# Reshaping a minibinder's interface with an Aeromonas Gp13 family protein

The starting design is a 72-residue minibinder set against the strands and adjoining loops of its target, a phage Gp13 family protein from Aeromonas. All structures and binding effects described here are predicted by computation, and none has been measured.

Target sequence: MVEIRPITEHDIITLAPELKEFDLLELRATTNIPVTTALTETIAASDEAFSFTYNGEIVGMFGCQKRSTGAVVWMVSNDRIAEFPKTATKQAIAIIDAWAAQHRLLWNYVYSGNERSIAWLKLLGFSIHATVQSYGSHNEPYHCMIKEG

Starting binder sequence: MILKFKDEEELLDYLVQVYNSFDDEYKNKFDTEEALEKELRKVIKKIKEKSGGNYIVDLEDIFDYILELIMR

Co-folded model of the target and the binder:
Amino acid sequence: MVEIRPITEHDIITLAPELKEFDLLELRATTNIPVTTALTETIAASDEAFSFTYNGEIVGMFGCQKRSTGAVVWMVSNDRIAEFPKTATKQAIAIIDAWAAQHRLLWNYVYSGNERSIAWLKLLGFSIHATVQSYGSHNEPYHCMIKEG
Amino acid sequence: MILKFKDEEELLDYLVQVYNSFDDEYKNKFDTEEALEKELRKVIKKIKEKSGGNYIVDLEDIFDYILELIMR
């Protein structure tokens, strides 16, 4: 059974070492900040944030951070989210729709190789509206995906 | 992803690239390239203040700045 509930410290400790490589890149953990610190700071900066669980076990987290023109939505997961994408989407959609209505514009920054997150965001009603190459020798496009409320 | 730029002109060029990467429905705020660059230099000033006078910035912060500019 997929459940969305408040984030606990145990969730952070359990999920952090299990995060997918693309979620780590997106979370800025490669900037010499420990993954648990980066995740904790992201949660602390969020106006709302939740854990996804399956049969009581952590699968992922998502939240929003208000901006002057809308809100940034963020998401991270372990590999188990791939087994339950439709169920996880149904549980999340009411929250995402409420955020879109409240903030009028939601966006997410996602690495173009993070195909699972892109697919899930599309199911939530986000679309790709900008794609930018990283600066320098990095040939890894980065998407800005947007949902209007 | 943390990006490091040599100088203001390199950062400005990248900010222009990011602005131009958005669909037409999300841009059209500026009549001239000069008007756009004037506002982008204000963004660069904020970046310098946050990075201690350097041109170091997270890509996601760049997207945030550009989107704020587009939507205001």

The binder's N-terminal segment and first helix meet the target from Val132 to Tyr135. The loop that follows lies over target His129, Ala130 and Cys144, with binder Asp23 making a backbone hydrogen bond to His129. The binder's third helix crosses target Tyr142, Tyr109 and Trp107 and reaches the target loop from Arg67 to Thr69.

Each mutant is built on, and compared with, the running best, which at first is this design.

## 1. F22I

Binder Phe22, in the loop after the first helix, rests on target Ala130 and Cys144. The F22I mutant is predicted to bind less tightly than the running best and is set aside. Isoleucine keeps the contact with Ala130 but loses Cys144, suggesting that it is too short to span both.

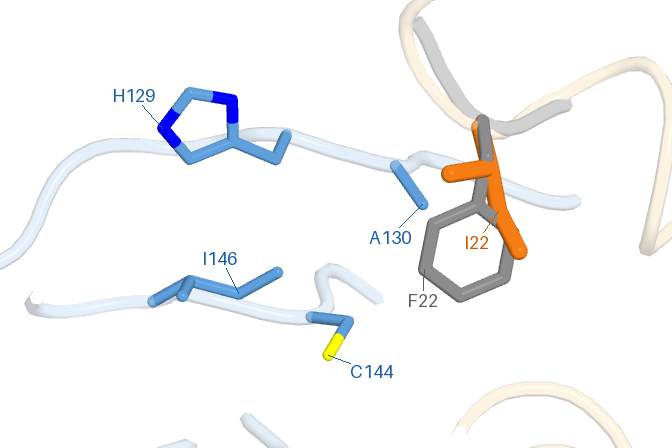
F22I beside target Ala130 and Cys144, with the old side chain in gray, the new one in orange and target residues in blue. In every panel, a dashed line is a polar contact in that particular model; only those that persist from model to model count as bonds in the text.

## 2. F63V

In the third helix, binder Phe63 touches target Tyr109, Val132, Tyr142 and Cys144. With F63V, the binder is expected to hold about as strongly, so the running best stands. Valine retains only Tyr109 and Cys144, which implies that the ring's other contacts add little.

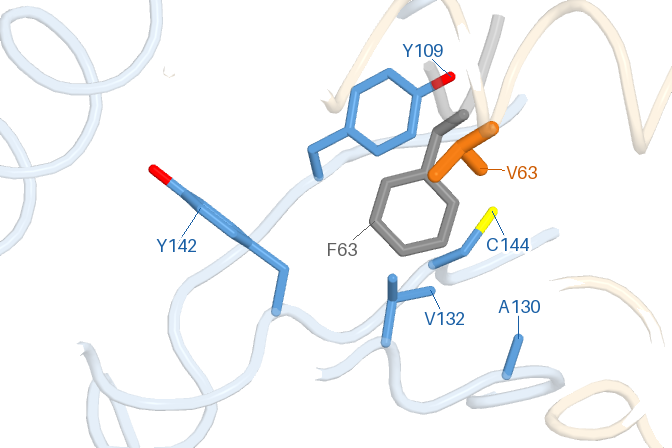
F63V among target Tyr109, Val132, Tyr142 and Cys144.

## 3. F5Y

Binder Phe5 sits in a loop against target Tyr135. F5Y is computed to be neutral for binding and is not kept. Tyrosine makes the same contact, and its hydroxyl gains no hydrogen bond to the target.

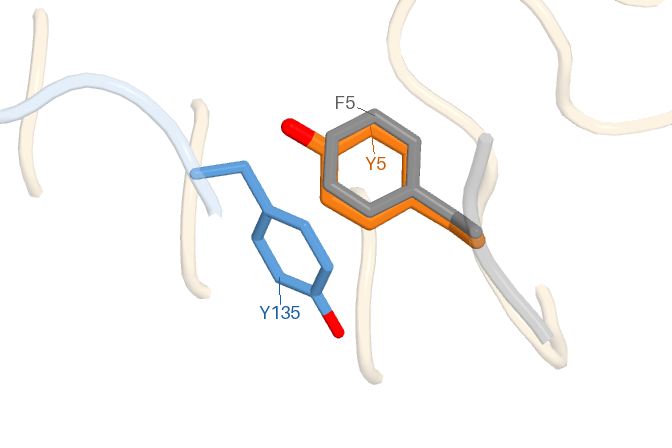
F5Y next to target Tyr135.

## 4. F63A

This replacement cuts binder Phe63, which lies on target Tyr109, Val132, Tyr142 and Cys144, down to a methyl side chain. The mutant is predicted to bind about as tightly as the running best, which stays unchanged. Alanine touches target Trp107 and Tyr109. Taken with the valine result, this suggests that a residue can have many neighbors without being essential.

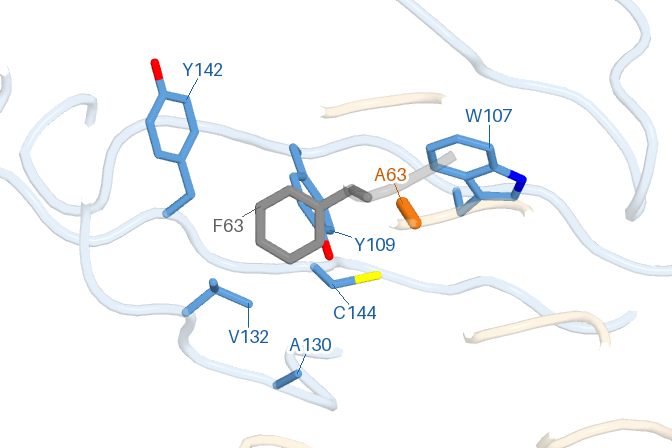
F63A with target Trp107, Tyr109, Val132, Tyr142 and Cys144.

## 5. Y14T and S21N

Both replacements are in the binder's first helix. Tyr14 leans on target Val132 and Tyr135 and hydrogen-bonds to the Gln133 backbone, while Ser21 only grazes the target strand from His129 to Val132. Given both changes, the binder is expected to bind less strongly, and neither is kept.

The mutant has no reliably modelled position on the target. Losing the ring could be responsible, as could crowding at position 21, but the two effects cannot be separated.

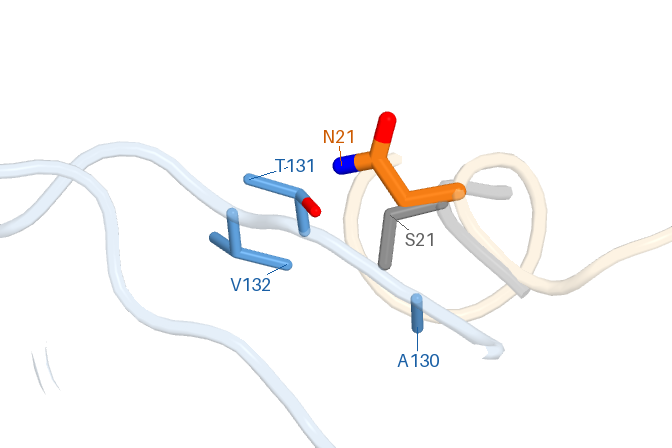
S21N alongside target Ala130, Thr131 and Val132.

## 6. E60Q

Binder Glu60, in the third helix, lies against target Tyr109 and Tyr142 and hydrogen-bonds to the latter. E60Q is predicted to favor binding, and this mutant becomes the running best.

Glutamine has no persistent target contact, and binder Met1 picks up one with target Asn139, so the contacts offer little explanation. One possibility is that a negative charge is costly beside these aromatic rings and the nearby target Glu26.

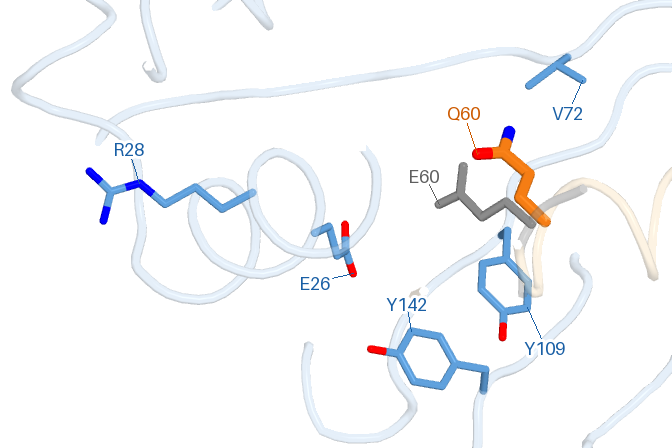
E60Q near target Glu26, Arg28, Tyr109 and Tyr142.

## 7. S21F

Here a large ring replaces binder Ser21, which skims target His129 through Val132. The mutant is predicted to bind far less tightly than the running best and is discarded. No dependable bound arrangement emerges. Serine probably sits too close to the target strand to leave room for a ring, so a light contact need not mean free space.

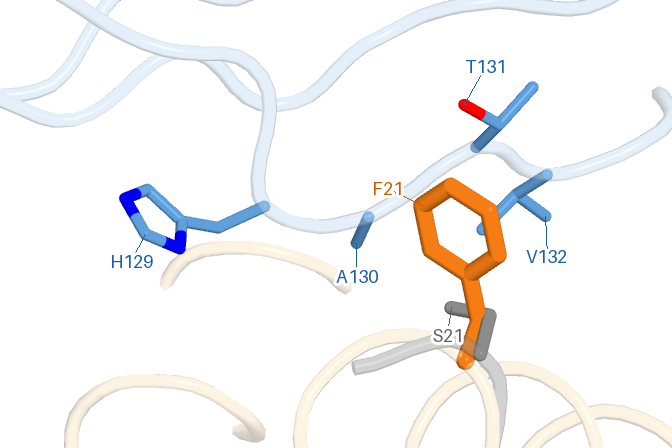
S21F, laid onto the earlier design's pose, beside target His129 through Val132.

## 8. F5L and F22N

Binder Phe5 contacts target Tyr135, and binder Phe22 covers target Ala130 and Cys144. With both rings replaced, binding is expected to be much weaker, and the pair is dropped. The mutant cannot be placed on the target with confidence. A small polar residue at position 22 is a plausible cause, given F22I, but F5L may contribute too.

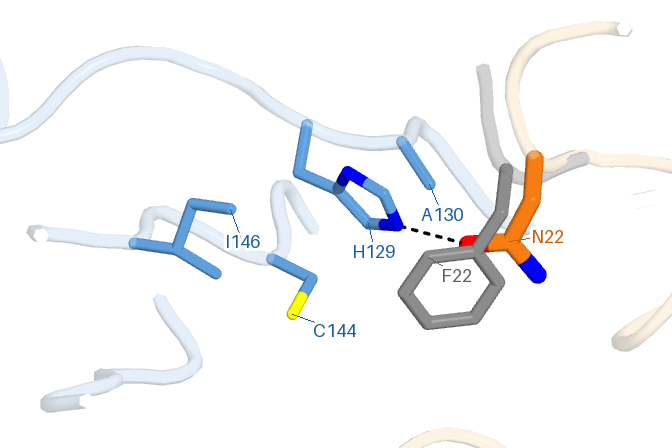
F22N with target His129, Ala130, Cys144 and Ile146.

## 9. F22A

This replacement removes the ring of binder Phe22 from target Ala130 and Cys144. F22A is computed to be highly unfavorable for binding, so phenylalanine stays. Alanine merely brushes target His129 and Ala130, probably leaving the nonpolar patch uncovered. The same truncation was tolerated at binder position 63, although that ring touched more of the target.

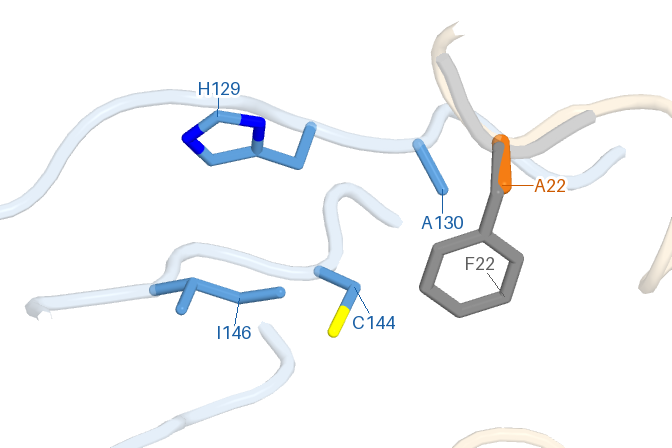
F22A facing target His129, Ala130 and Cys144.

## 10. F22V

Valine now takes the place of binder Phe22 over target Ala130 and Cys144. The mutant is predicted to bind less tightly than the running best and is not retained. Like isoleucine, valine reaches Ala130 but misses Cys144. Hydrophobic character alone appears insufficient here without the reach of the ring.

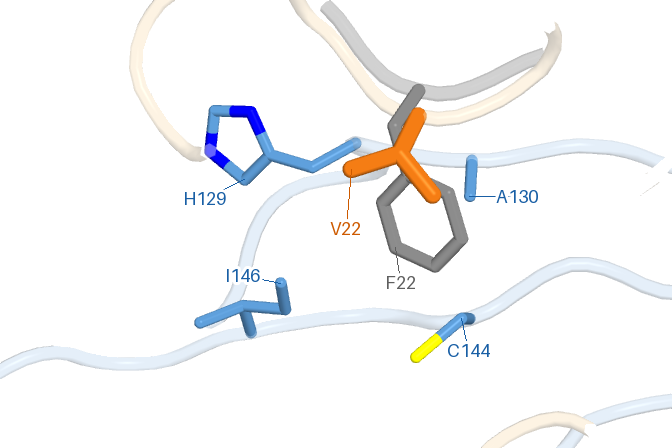
F22V near target Ala130, Cys144 and Ile146.

## 11. Y14L and S21W

Binder Tyr14 contacts target Val132, Tyr135 and the Gln133 backbone, while binder Ser21 lies lightly along target His129 through Val132. With these two replacements, the binder is expected to bind far less strongly, and both are rejected. Its position on the target is uncertain. Tryptophan would fit the idea of crowding at position 21, though the loss of Tyr14 may share the blame.

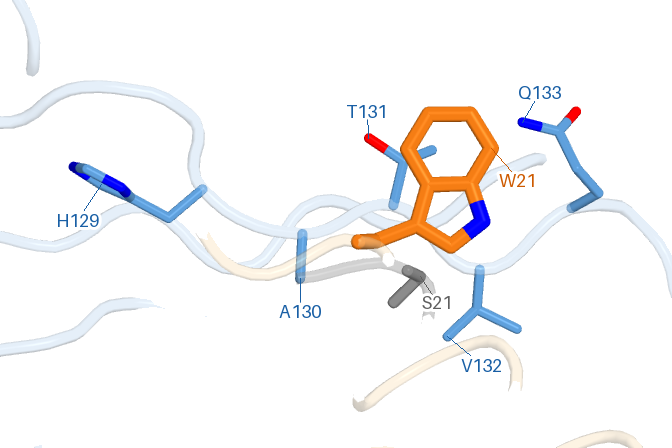
S21W along target His129 through Gln133.

## 12. E37K and M71Y

Binder Glu37, in the second helix, has no lasting contact with the target. Binder Met71, at the end of the third helix, rests on target Thr69 and Leu105. Together, the replacements are predicted to favor binding, and both join E60Q in the running best.

Tyr71 keeps methionine's contacts and adds a hydrogen bond to target Glu148, while Lys37 remains without a steady partner. Elsewhere, binder Met1, Tyr26 and Gln60 gain hydrogen bonds to target Tyr109, His129 and Arg67, respectively, and binder Glu25 no longer sits close to the like-charged Glu148. Tyr71 offers the more direct explanation, but neither replacement is tested alone.

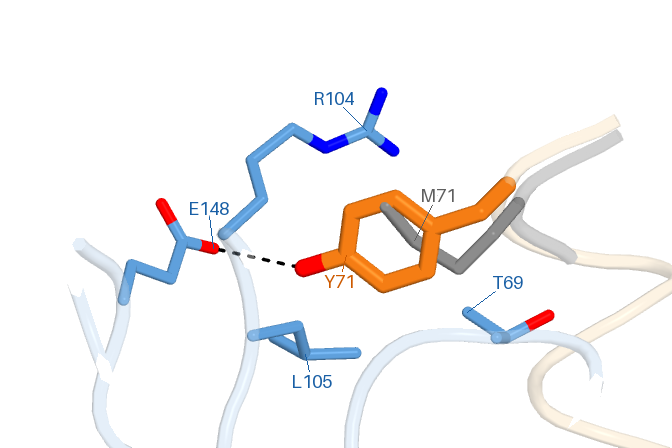
M71Y among target Thr69, Leu105 and Glu148.

## 13. D61V and D64K

In the running best, binder Asp61 forms salt bridges with target Arg28 and Arg67. Binder Asp64 also pairs with Arg67, touches target Trp107 and hydrogen-bonds to target Ser68. The double mutant is predicted to bind less tightly, so both aspartates stay.

Val61 makes no consistent contact, and Lys64 keeps only Trp107. The likely cost is the loss of the salt bridges, perhaps compounded by a positive charge near the arginines.

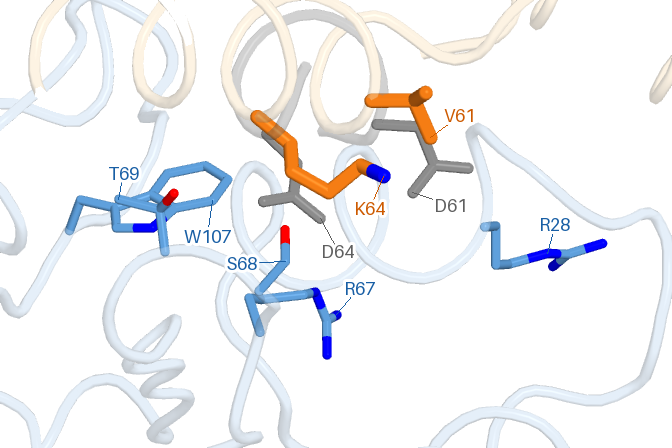
D61V and D64K with target Arg28, Arg67, Ser68 and Trp107.

## 14. Q60I

By this stage, binder Gln60 hydrogen-bonds to target Arg28 and Arg67 and lies on target Val72, Trp107 and Tyr109. With Q60I, the binder is expected to bind more strongly, and this becomes the running best.

Isoleucine gives up the hydrogen bonds but nestles against Arg67, Val72, Trp107 and Tyr109. A nonpolar side chain probably suits this largely hydrophobic surface well enough to offset those bonds, along with the lost salt bridge between binder Asp61 and target Arg28.

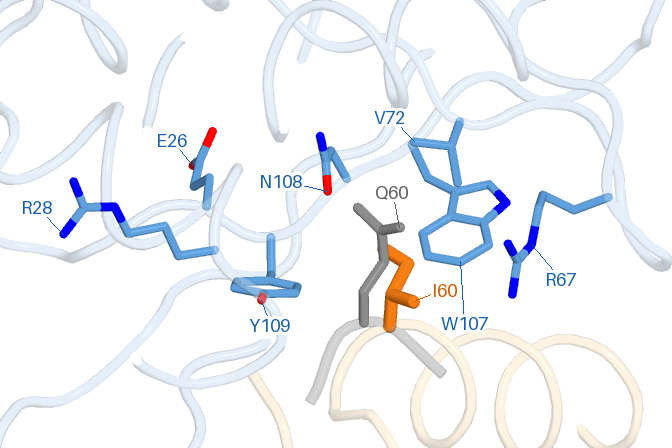
Q60I among target Arg28, Arg67, Val72, Trp107 and Tyr109.

## 15. E25P and D64E

Binder Glu25, a loop residue, scarcely reaches target His129, while binder Asp64 touches target Trp107 and forms a salt bridge with target Arg67. The pair is computed to be neutral for binding and is not carried forward.

Pro25 has no steady partner. Glu64 preserves the salt bridge and adds hydrogen bonds to target Ser68, while contacts with His129 shift among the binder's loop residues. The added bonds may be worth little, or the two replacements may offset each other.

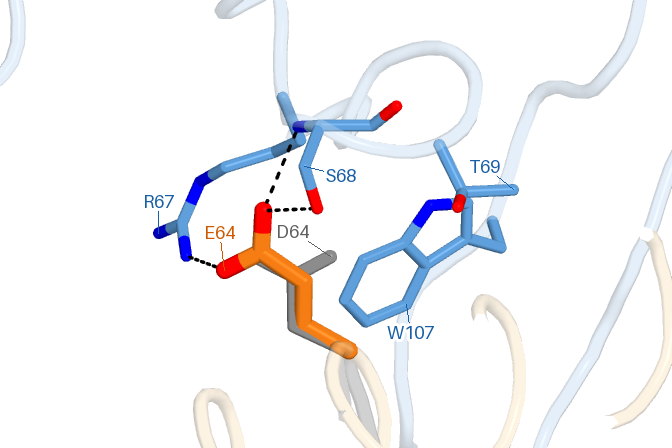
D64E beside target Arg67, Ser68 and Trp107.

## 16. I60R

Binder Ile60 sits against target Arg67, Val72, Trp107 and Tyr109. The I60R mutant is predicted to bind less tightly than the running best, so isoleucine remains. Arginine still touches the last three but brings its positive charge close to target Arg28. Repulsion is a likely cause, and the earlier gain on removing glutamate suggests that neither charge suits this site.

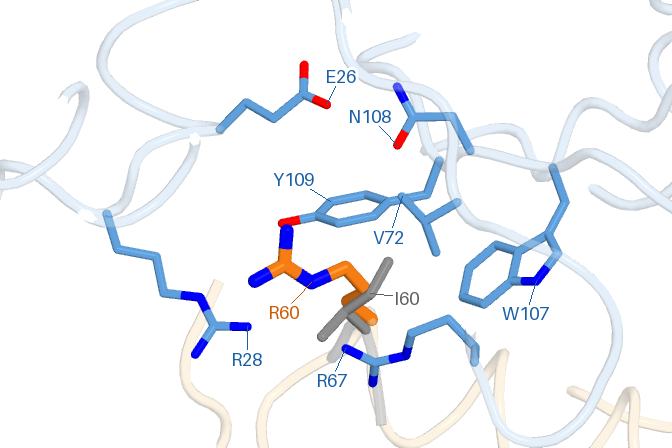
I60R near target Arg28, Val72, Trp107 and Tyr109.

## 17. Y14I

In the running best, binder Tyr14 lies against target Tyr135. With Y14I, the binder is expected to bind less strongly, and the replacement is not kept. Isoleucine still touches Tyr135, but binder Glu10 loses its hydrogen bond to that residue. The ring at position 14 may help hold this part of the interface in shape.

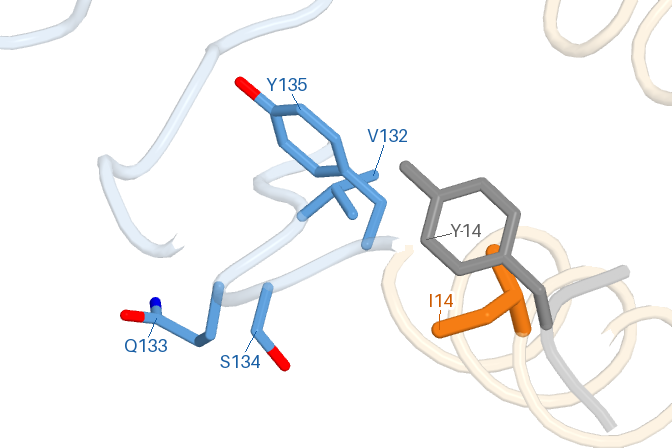
Y14I alongside target Val132 through Tyr135.

## The final design

The best design is mutant 14, which differs from the start by E37K, E60I and M71Y. It is predicted to bind far more tightly than the starting design, with a confidently modelled interface.

Final binder sequence: MILKFKDEEELLDYLVQVYNSFDDEYKNKFDTEEALKKELRKVIKKIKEKSGGNYIVDLIDIFDYILELIYR

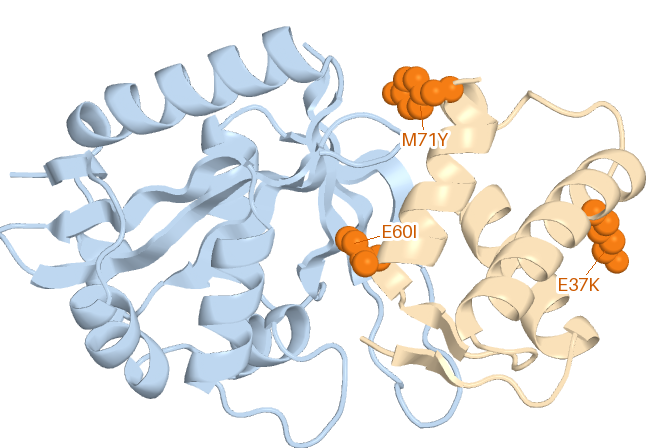
The final complex, with the target in pale blue, the binder in pale orange and the side chains that differ from the start as orange spheres.

## What this target wants from a binder

The predictions favor aromatic rings at two binder positions: Phe22 across target Ala130 and Cys144, and Tyr14 against target Tyr135. On the third helix, they favor nonpolar isoleucine at position 60, facing target Val72, Trp107 and Tyr109, and acidic residues at 61 and 64, near target Arg67. Tyrosine at 71 combines packing with a hydrogen bond to target Glu148. The evidence for the acids and for Tyr71 comes only from paired replacements.

Binder position 63 tolerates smaller nonpolar side chains, and position 5 accepts tyrosine. The predictions argue against shrinking the rings at 14 and 22, adding bulk at the small Ser21, placing a charge at 60, or stripping the third helix of the acidic pair that meets target Arg67.